Edits to a helical minibinder against a cyanobacterial RlpA-like protein

The starting design was a 67-residue minibinder that laid two helices against the loops of an RlpA-like double-psi beta-barrel domain-containing protein from Cyanophyceae. All structures and outcomes here were computed predictions, and none was measured at the bench.

Target, possibly one domain of the full protein: MKLPVLVCKLSAASAIAVLGSADPAHAGSQCGTAAYYDQGTVTANGEAFDPGALTAAHPWLPLNSWVTVVDQDTGISTEVRINDRGPWDGERILDMTPAVINIIDPNQTSDLRQVCIYW

Starting design: MNVELLSDETLERAIDIMEYLTTRFANRNSQALADESDQEARSIFRRMFRLIVRLRAERKRRRRAAQ

Predicted structure:
């Protein structure tokens, strides 16, 4: 059974506040277009590709580091481990597993998401 | 480099080689790229990345022309 609650007052700033402990500010952020990928064999760090893992591909963030991915439309966030390289098209900043996109866009409204990532 | 002048075979090899080299560069410099502490490394990475984008855009153009 779906919950039909639309909350329009929360913004990406609210997701940052959830991460706001007494720790230093995150080292950086990047916003842009993310897609998902569901085909692959071995990721750049040598793991078998697992469409059910909370992992992503990024052109240069450290392998095995964790980032927070926030969907700019839904406001939903999740923690994702970088284990792969790319995308290389100059238009997207991140390729996510199906598991990640299903969390941040649970109604599956589009295959391309506008996201911000924080590390 | 004039990517339009490459044969189809050389274009594919250039993409493979550049993605490999850029991946190795990113892995060796990932912390400095992530915290922006090494502007030379960032500049090198951006130039390598832009070349990959150009190579892949040319491949896409050729694939569209062949359809």
């Amino acid at each position: 059974m779906k919950l039909p609650v639309l909350v329009c007052k929360l913004s990406a700033a609210s997701a940052i506040a959830v991460l706001g402990s007494a720790d230093p500010a995150h080292a950086g952020s990047q916003c842009g277009t993310a897609a998902y990928y569901d085909q692959g064999t071995v990721t750049a760090n040598g793991e078998a590709f697992d469409p059910g893992a909370l992992t992503a591909a990024h052109p240069w963030l450290p392998l095995n580091s964790w980032v927070t991915v926030v969907d700019q439309d839904t406001g939903i966030s999740t923690e994702v481990r970088i284990n792969d390289r790319g995308p290389w098209d100059g238009e997207r900043i991140l390729d996510m597993t199906p598991a990640v996109i299903n969390i941040i866009d649970p109604n599956q409204t589009s295959d391309l998401r506008q996201v911000c990532i924080y590390w | 480099m004039n990517v339009e002048l490459l044969s189809d075979e050389t274009l594919e090899r250039a993409i493979d080689i550049m993605e490999y080299l850029t991946t190795r560069f990113a892995n060796r410099n990932s912390q400095a790229l992530a915290d922006e502490s090494d502007q030379e490394a960032r500049s090198i990475f951006r130039r390598m990345f832009r070349l990959i984008v150009r190579l892949r855009a040319e491949r896409k153009r050729r694939r569209r022309a062949a359809q």

On binder helix 1, Glu19 and Thr22 rested on target Trp88, while Thr23 touched target Arg85 and Asn27 hydrogen-bonded to it. Binder Ala26 and Leu33 met target Trp60, and binder Ser30 and Ala34 met target Pro62. The backbone of Ala34 also hydrogen-bonded to target Trp119, on a strand.

On binder helix 2, Phe45 covered target Pro59 and Trp60, and Phe49 spanned target Pro59, Trp88 and Gly90. Binder Ile52 and Arg56 leaned on target Trp88, and binder Val53 on target Asp89 and Gly90. This was the first working design, and every edit below was made to the binder.

Trial 1. With p.Glu19Pro and p.Ala26Met, the variant scored far below the working design. These helix 1 positions had touched target Trp88 and Trp60, respectively, but the new complex could not be placed reliably. Proline lacks the backbone hydrogen that a helix needs, and methionine takes much more room than alanine, so either could have been responsible.

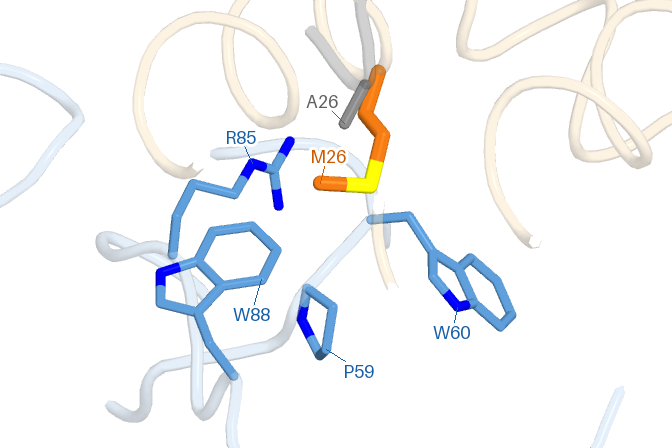
p.Ala26Met overlaid on the earlier pose, with the old side chain in gray, the new one in orange, and target Pro59, Trp60, Arg85 and Trp88 in blue. Each close-up shows one of several predicted models, with close polar atoms joined by dashes; the text counts only contacts that most of the models share.

Trial 2. The pair p.Ala26Tyr and p.Leu33Trp ranked far lower. Both original side chains had lain against target Trp60, and their replacements yielded no trustworthy binding mode. Two large rings may have crowded a surface that aliphatic groups already covered, although their effects could not be separated.

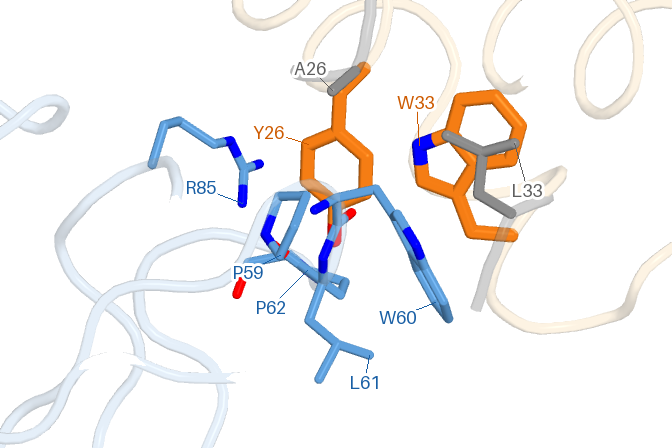
p.Ala26Tyr and p.Leu33Trp overlaid on the earlier pose, near target Pro59, Trp60, Leu61, Pro62 and Arg85.

Trial 3. The edit p.Arg46Phe scored above the working design and was carried forward. Arg46, on helix 2, had made no consistent contact with the target, whereas phenylalanine settled against target Trp60. Replacing a flexible, charged chain with a ring probably buried more of the tryptophan's nonpolar surface. The gain came even though binder Phe49 lost touch with target Pro59, and binder Val53 with target Gly90.

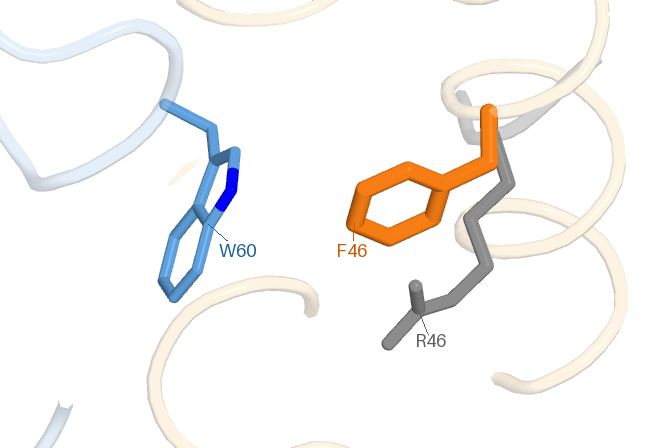
p.Arg46Phe beside target Trp60.

Trial 4. Introducing p.Ala34Trp sent the design far lower in rank. The new ring on helix 1 reached target Trp60, Pro62 and Trp119, but the backbone hydrogen bond to Trp119 disappeared, and binder Phe46 came away from target Trp60. A bulky, rigid group here seemed to disturb the fit more than its added packing could repay.

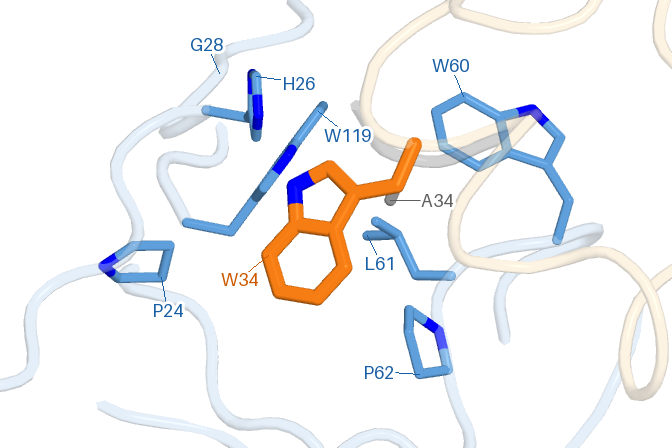
p.Ala34Trp among target residues including Trp60, Leu61, Pro62 and Trp119.

Trial 5. At the same position, p.Ala34Gln scored below the working design. Glutamine lay along target Trp60, Leu61, Pro62 and Trp119, again without alanine's backbone hydrogen bond. Its polar amide found no hydrogen-bond partner on the target and may have been poorly suited to such nonpolar neighbors.

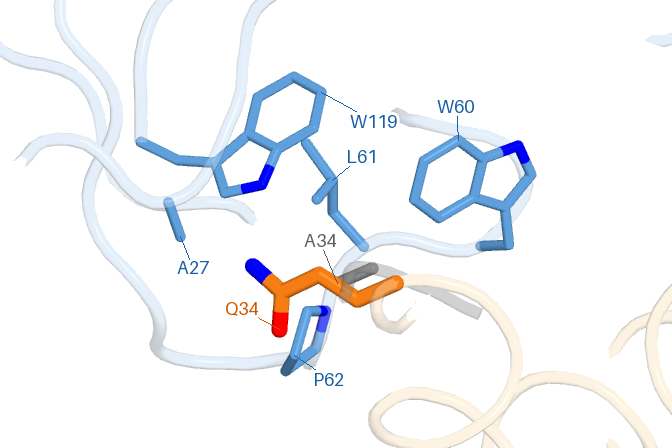
p.Ala34Gln with target Ala27, Trp60, Leu61, Pro62 and Trp119.

Trial 6. Combining p.Ser30Trp with p.Ala34Tyr gave a variant that ranked far lower. Trp30 touched target Pro62, as serine had, while Tyr34 exchanged the backbone hydrogen bond for packing against target Ala27, Leu61, Pro62 and Trp119. Binder Phe49 recovered target Pro59, but binder Phe46 lost target Trp60. The result resembled trial 4 and suggested too much bulk on this stretch of helix 1, without showing which ring cost more.

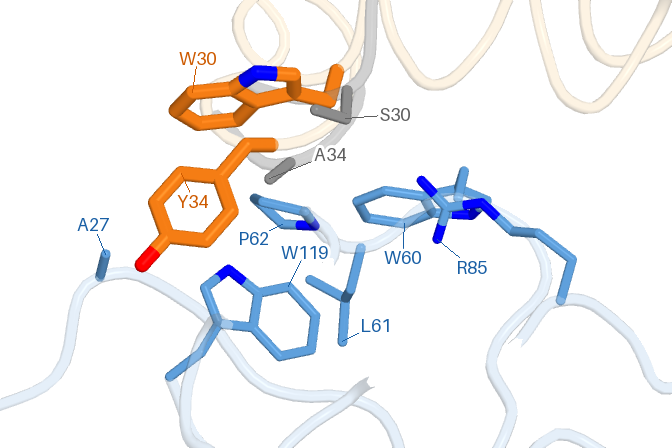
p.Ala34Tyr and p.Ser30Trp with target Ala27, Trp60, Leu61, Pro62, Arg85 and Trp119.

Trial 7. The edits p.Ala26Gln and p.Arg56Glu scored far below the working design. Ala26 had touched target Trp60 and Arg56 target Trp88, and no dependable pose emerged once they were replaced. Glutamine may have been too large for its spot, or glutamate may have been repelled by nearby target Asp89. Every enlargement of position 26 had ranked far lower, though always alongside another edit.

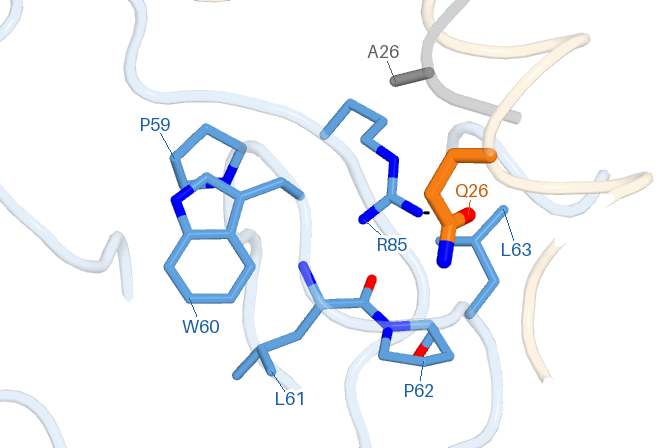
p.Ala26Gln near target Pro59, Trp60, Leu61, Pro62, Leu63 and Arg85.

Trial 8. When p.Phe45Tyr and p.Phe46Tyr were made together, the design ranked far lower. The two phenylalanines had shared target Trp60, with Phe45 also covering target Pro59, and the tyrosine version had no convincing placement. Each edit added only a hydroxyl, which suggested that at least one ring had little tolerance for extra length or polarity.

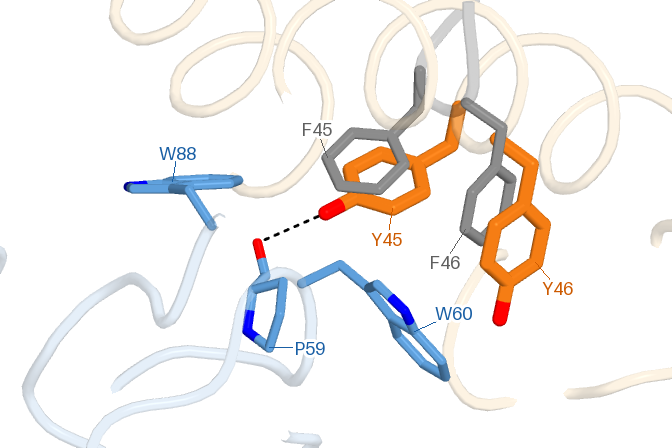
p.Phe45Tyr and p.Phe46Tyr with target Pro59, Trp60 and Trp88.

Trial 9. The variant carrying p.Ile52Ala and p.Val53Ala ranked higher and became the working design. Ala52 only grazed target Trp88, on which isoleucine had rested, while Ala53 kept valine's contact with target Asp89. Binder Phe49 regained target Pro59. Removing two beta-branched side chains may have let helix 2 seat more comfortably, and alanine also favors helix formation. Neither edit was tested alone.

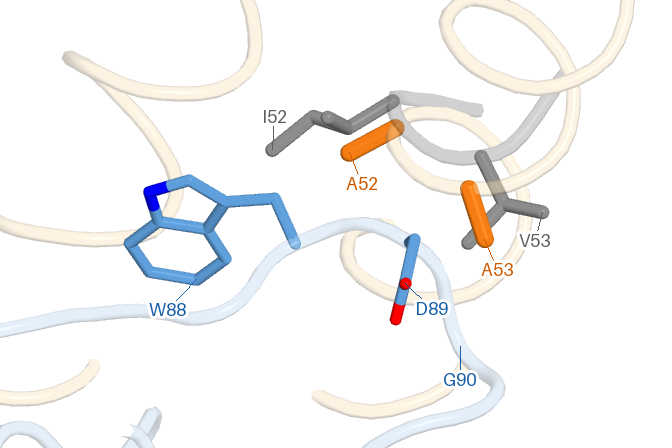
p.Val53Ala and p.Ile52Ala beside target Trp88, Asp89 and Gly90.

Trial 10. Next, p.Thr23Ala with p.Phe49Tyr scored above the working design, and both edits were kept. Ala23 retained threonine's contact with target Arg85 and added one with target Trp88, perhaps because the smaller residue allowed a closer approach. Tyr49 met the same target residues as phenylalanine had, Pro59, Trp88 and Gly90, so its contacts showed no clear role for the hydroxyl. The credit belonged to the pair.

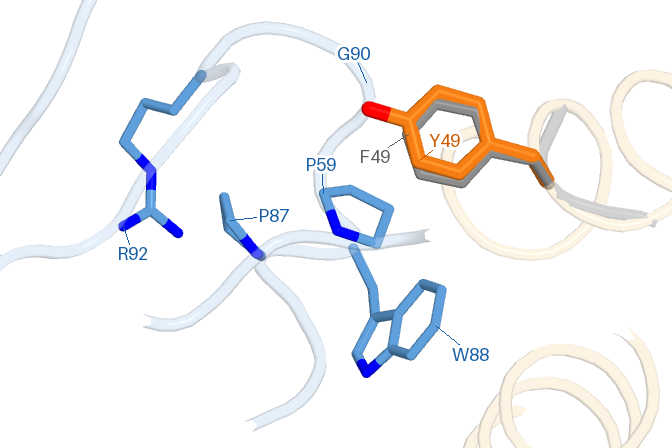
p.Phe49Tyr with target Pro59, Pro87, Trp88, Gly90 and Arg92.

Trial 11. With p.Phe45Gly and p.Phe46Tyr, the rank fell far below that of the working design. The modelled complex became too uncertain to read. Glycine removed the ring that had covered target Pro59 and Trp60 and could also have loosened helix 2. Tyr46, replacing another partner of target Trp60, was shared with trial 8 and remained a possible cause in both.

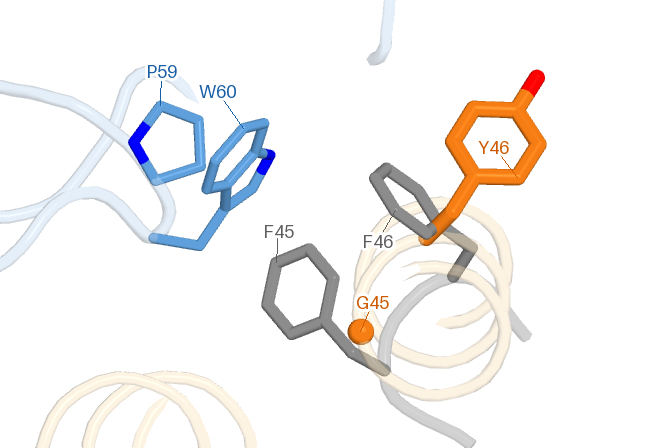
p.Phe45Gly and p.Phe46Tyr beside target Pro59 and Trp60.

Trial 12. The combination of p.Glu19Trp and p.Ala52Phe scored far lower. Trp19 took over glutamate's contact with target Trp88, and Phe52 pressed on that same tryptophan, which alanine had only brushed. Binder Ala23 meanwhile lost target Arg85. Adding rings from both helices may have overfilled the space around target Trp88 and shifted helix 1.

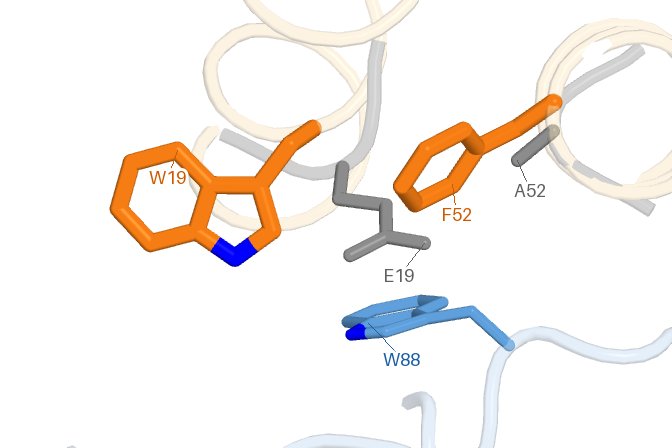
p.Glu19Trp and p.Ala52Phe around target Trp88.

Trial 13. Together, p.Phe45His and p.Tyr49Leu ranked far below the working design. No credible pose remained to compare with the old contacts, in which Phe45 covered target Pro59 and Trp60, and Tyr49 covered target Pro59, Trp88 and Gly90. Histidine is smaller and more polar than phenylalanine, and leucine lacks a flat aromatic face, so either could have weakened the packing around target Pro59.

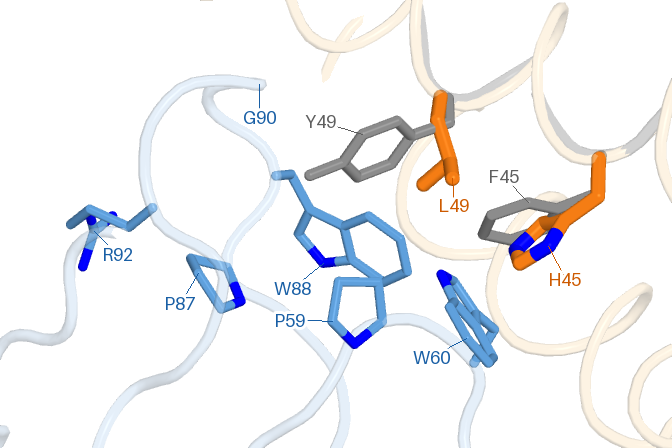
p.Tyr49Leu and p.Phe45His overlaid on the earlier pose, near target Pro59, Trp60, Pro87, Trp88, Gly90 and Arg92.

Trial 14. A variant with p.Ser30Ala and p.Phe45Asn scored far below the working design. Its position on the target was unresolved. Alanine removed only a hydroxyl beside target Pro62, whereas asparagine put a short polar group where a ring had covered target Pro59 and Trp60. The latter seemed the likelier cause, since every variant lacking Phe45 had fared as poorly, but it was not isolated.

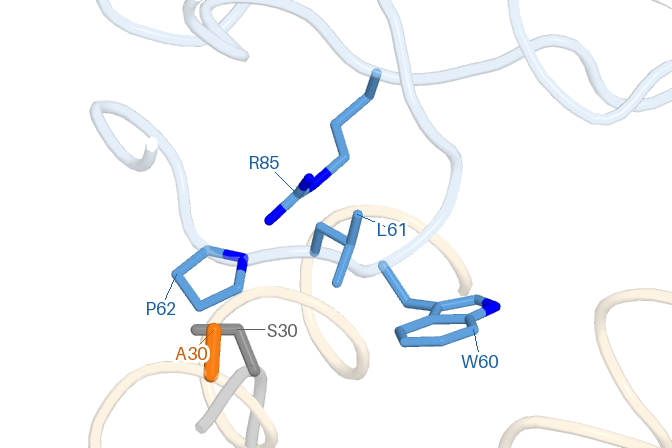
p.Ser30Ala overlaid on the earlier pose, near target Trp60, Leu61, Pro62 and Arg85.

Trial 15. On its own, p.Ser30Leu ranked far lower. Serine had sat against target Pro62, and with leucine the binder found no reliable placement. This single edit showed that position 30 was sensitive. Taken with trial 6, it suggested a shortage of room, although a need for serine's hydroxyl could not be excluded.

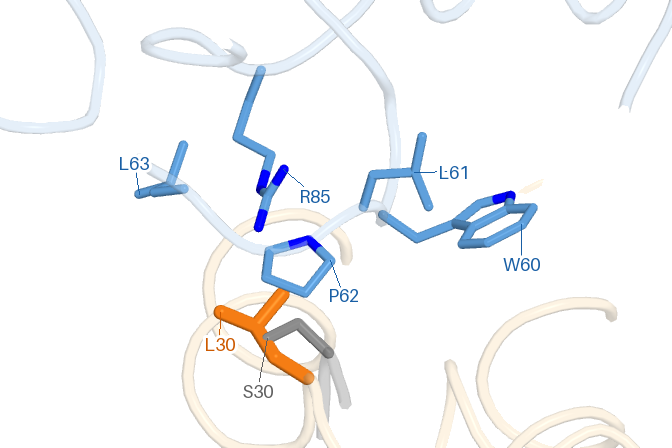
p.Ser30Leu overlaid on the earlier pose, near target Trp60, Leu61, Pro62, Leu63 and Arg85.

Trial 16. The edit p.Ala34Met scored about level with the working design and was not adopted. Methionine kept alanine's contact with target Pro62 and packed against target Leu61 and Trp119. The backbone hydrogen bond to Trp119 was lost, as was the contact of binder Phe46 with target Trp60. Those losses alone therefore seemed insufficient to explain the earlier results at position 34. A flexible, nonpolar chain may have compensated where rings and an amide could not.

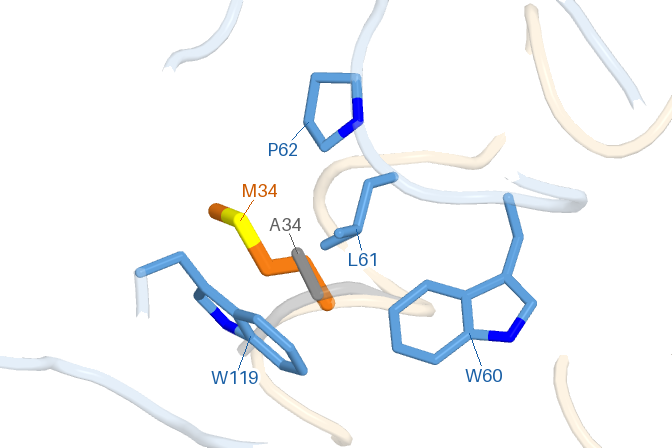
p.Ala34Met with target Trp60, Leu61, Pro62 and Trp119.

The best design overall was the one reached in trial 10, carrying p.Thr23Ala, p.Arg46Phe, p.Phe49Tyr, p.Ile52Ala and p.Val53Ala. It ranked far higher than the starting design, and its interface was predicted with confidence.

Final design: MNVELLSDETLERAIDIMEYLTARFANRNSQALADESDQEARSIFFRMYRLAARLRAERKRRRRAAQ

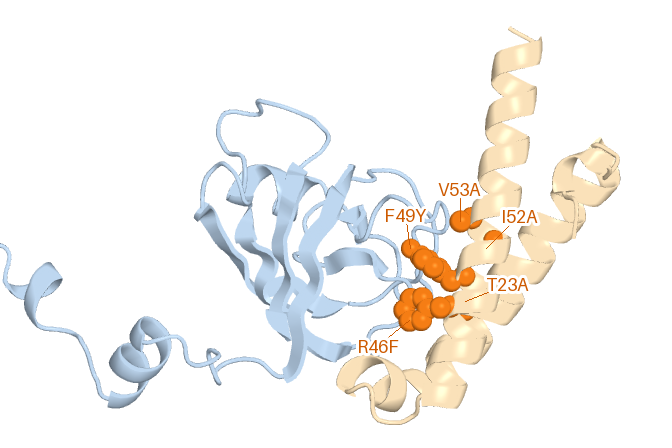
The whole final complex, with the target in pale blue, the binder in pale orange and the side chains that differ from the start as orange spheres.

For this target, the predictions favored aromatic rings from binder helix 2 over target Pro59, Trp60 and Trp88. That meant phenylalanine at binder positions 45 and 46, and tyrosine or phenylalanine at 49, with Phe46 the only gain traced to a single edit. Around these rings they favored small residues: alanine at 23, 26, 52 and 53, and serine at 30, though most of that evidence came from paired edits. Position 34 suited alanine and tolerated methionine. The best design also retained the hydrogen bond from binder Asn27 to target Arg85, binder Leu33 on target Trp60, and binder Glu19, Thr22 and Arg56 on target Trp88, none of which was tested individually.

The predictions disfavored leucine at binder position 30 and tryptophan or glutamine at 34. Paired edits also argued against enlarging position 26, replacing Phe45, putting tyrosine at 46, or adding rings at both 19 and 52. Overall, predicted binding was best with a few well-placed rings and small neighbors that appeared to let both helices lie close to the target's loops.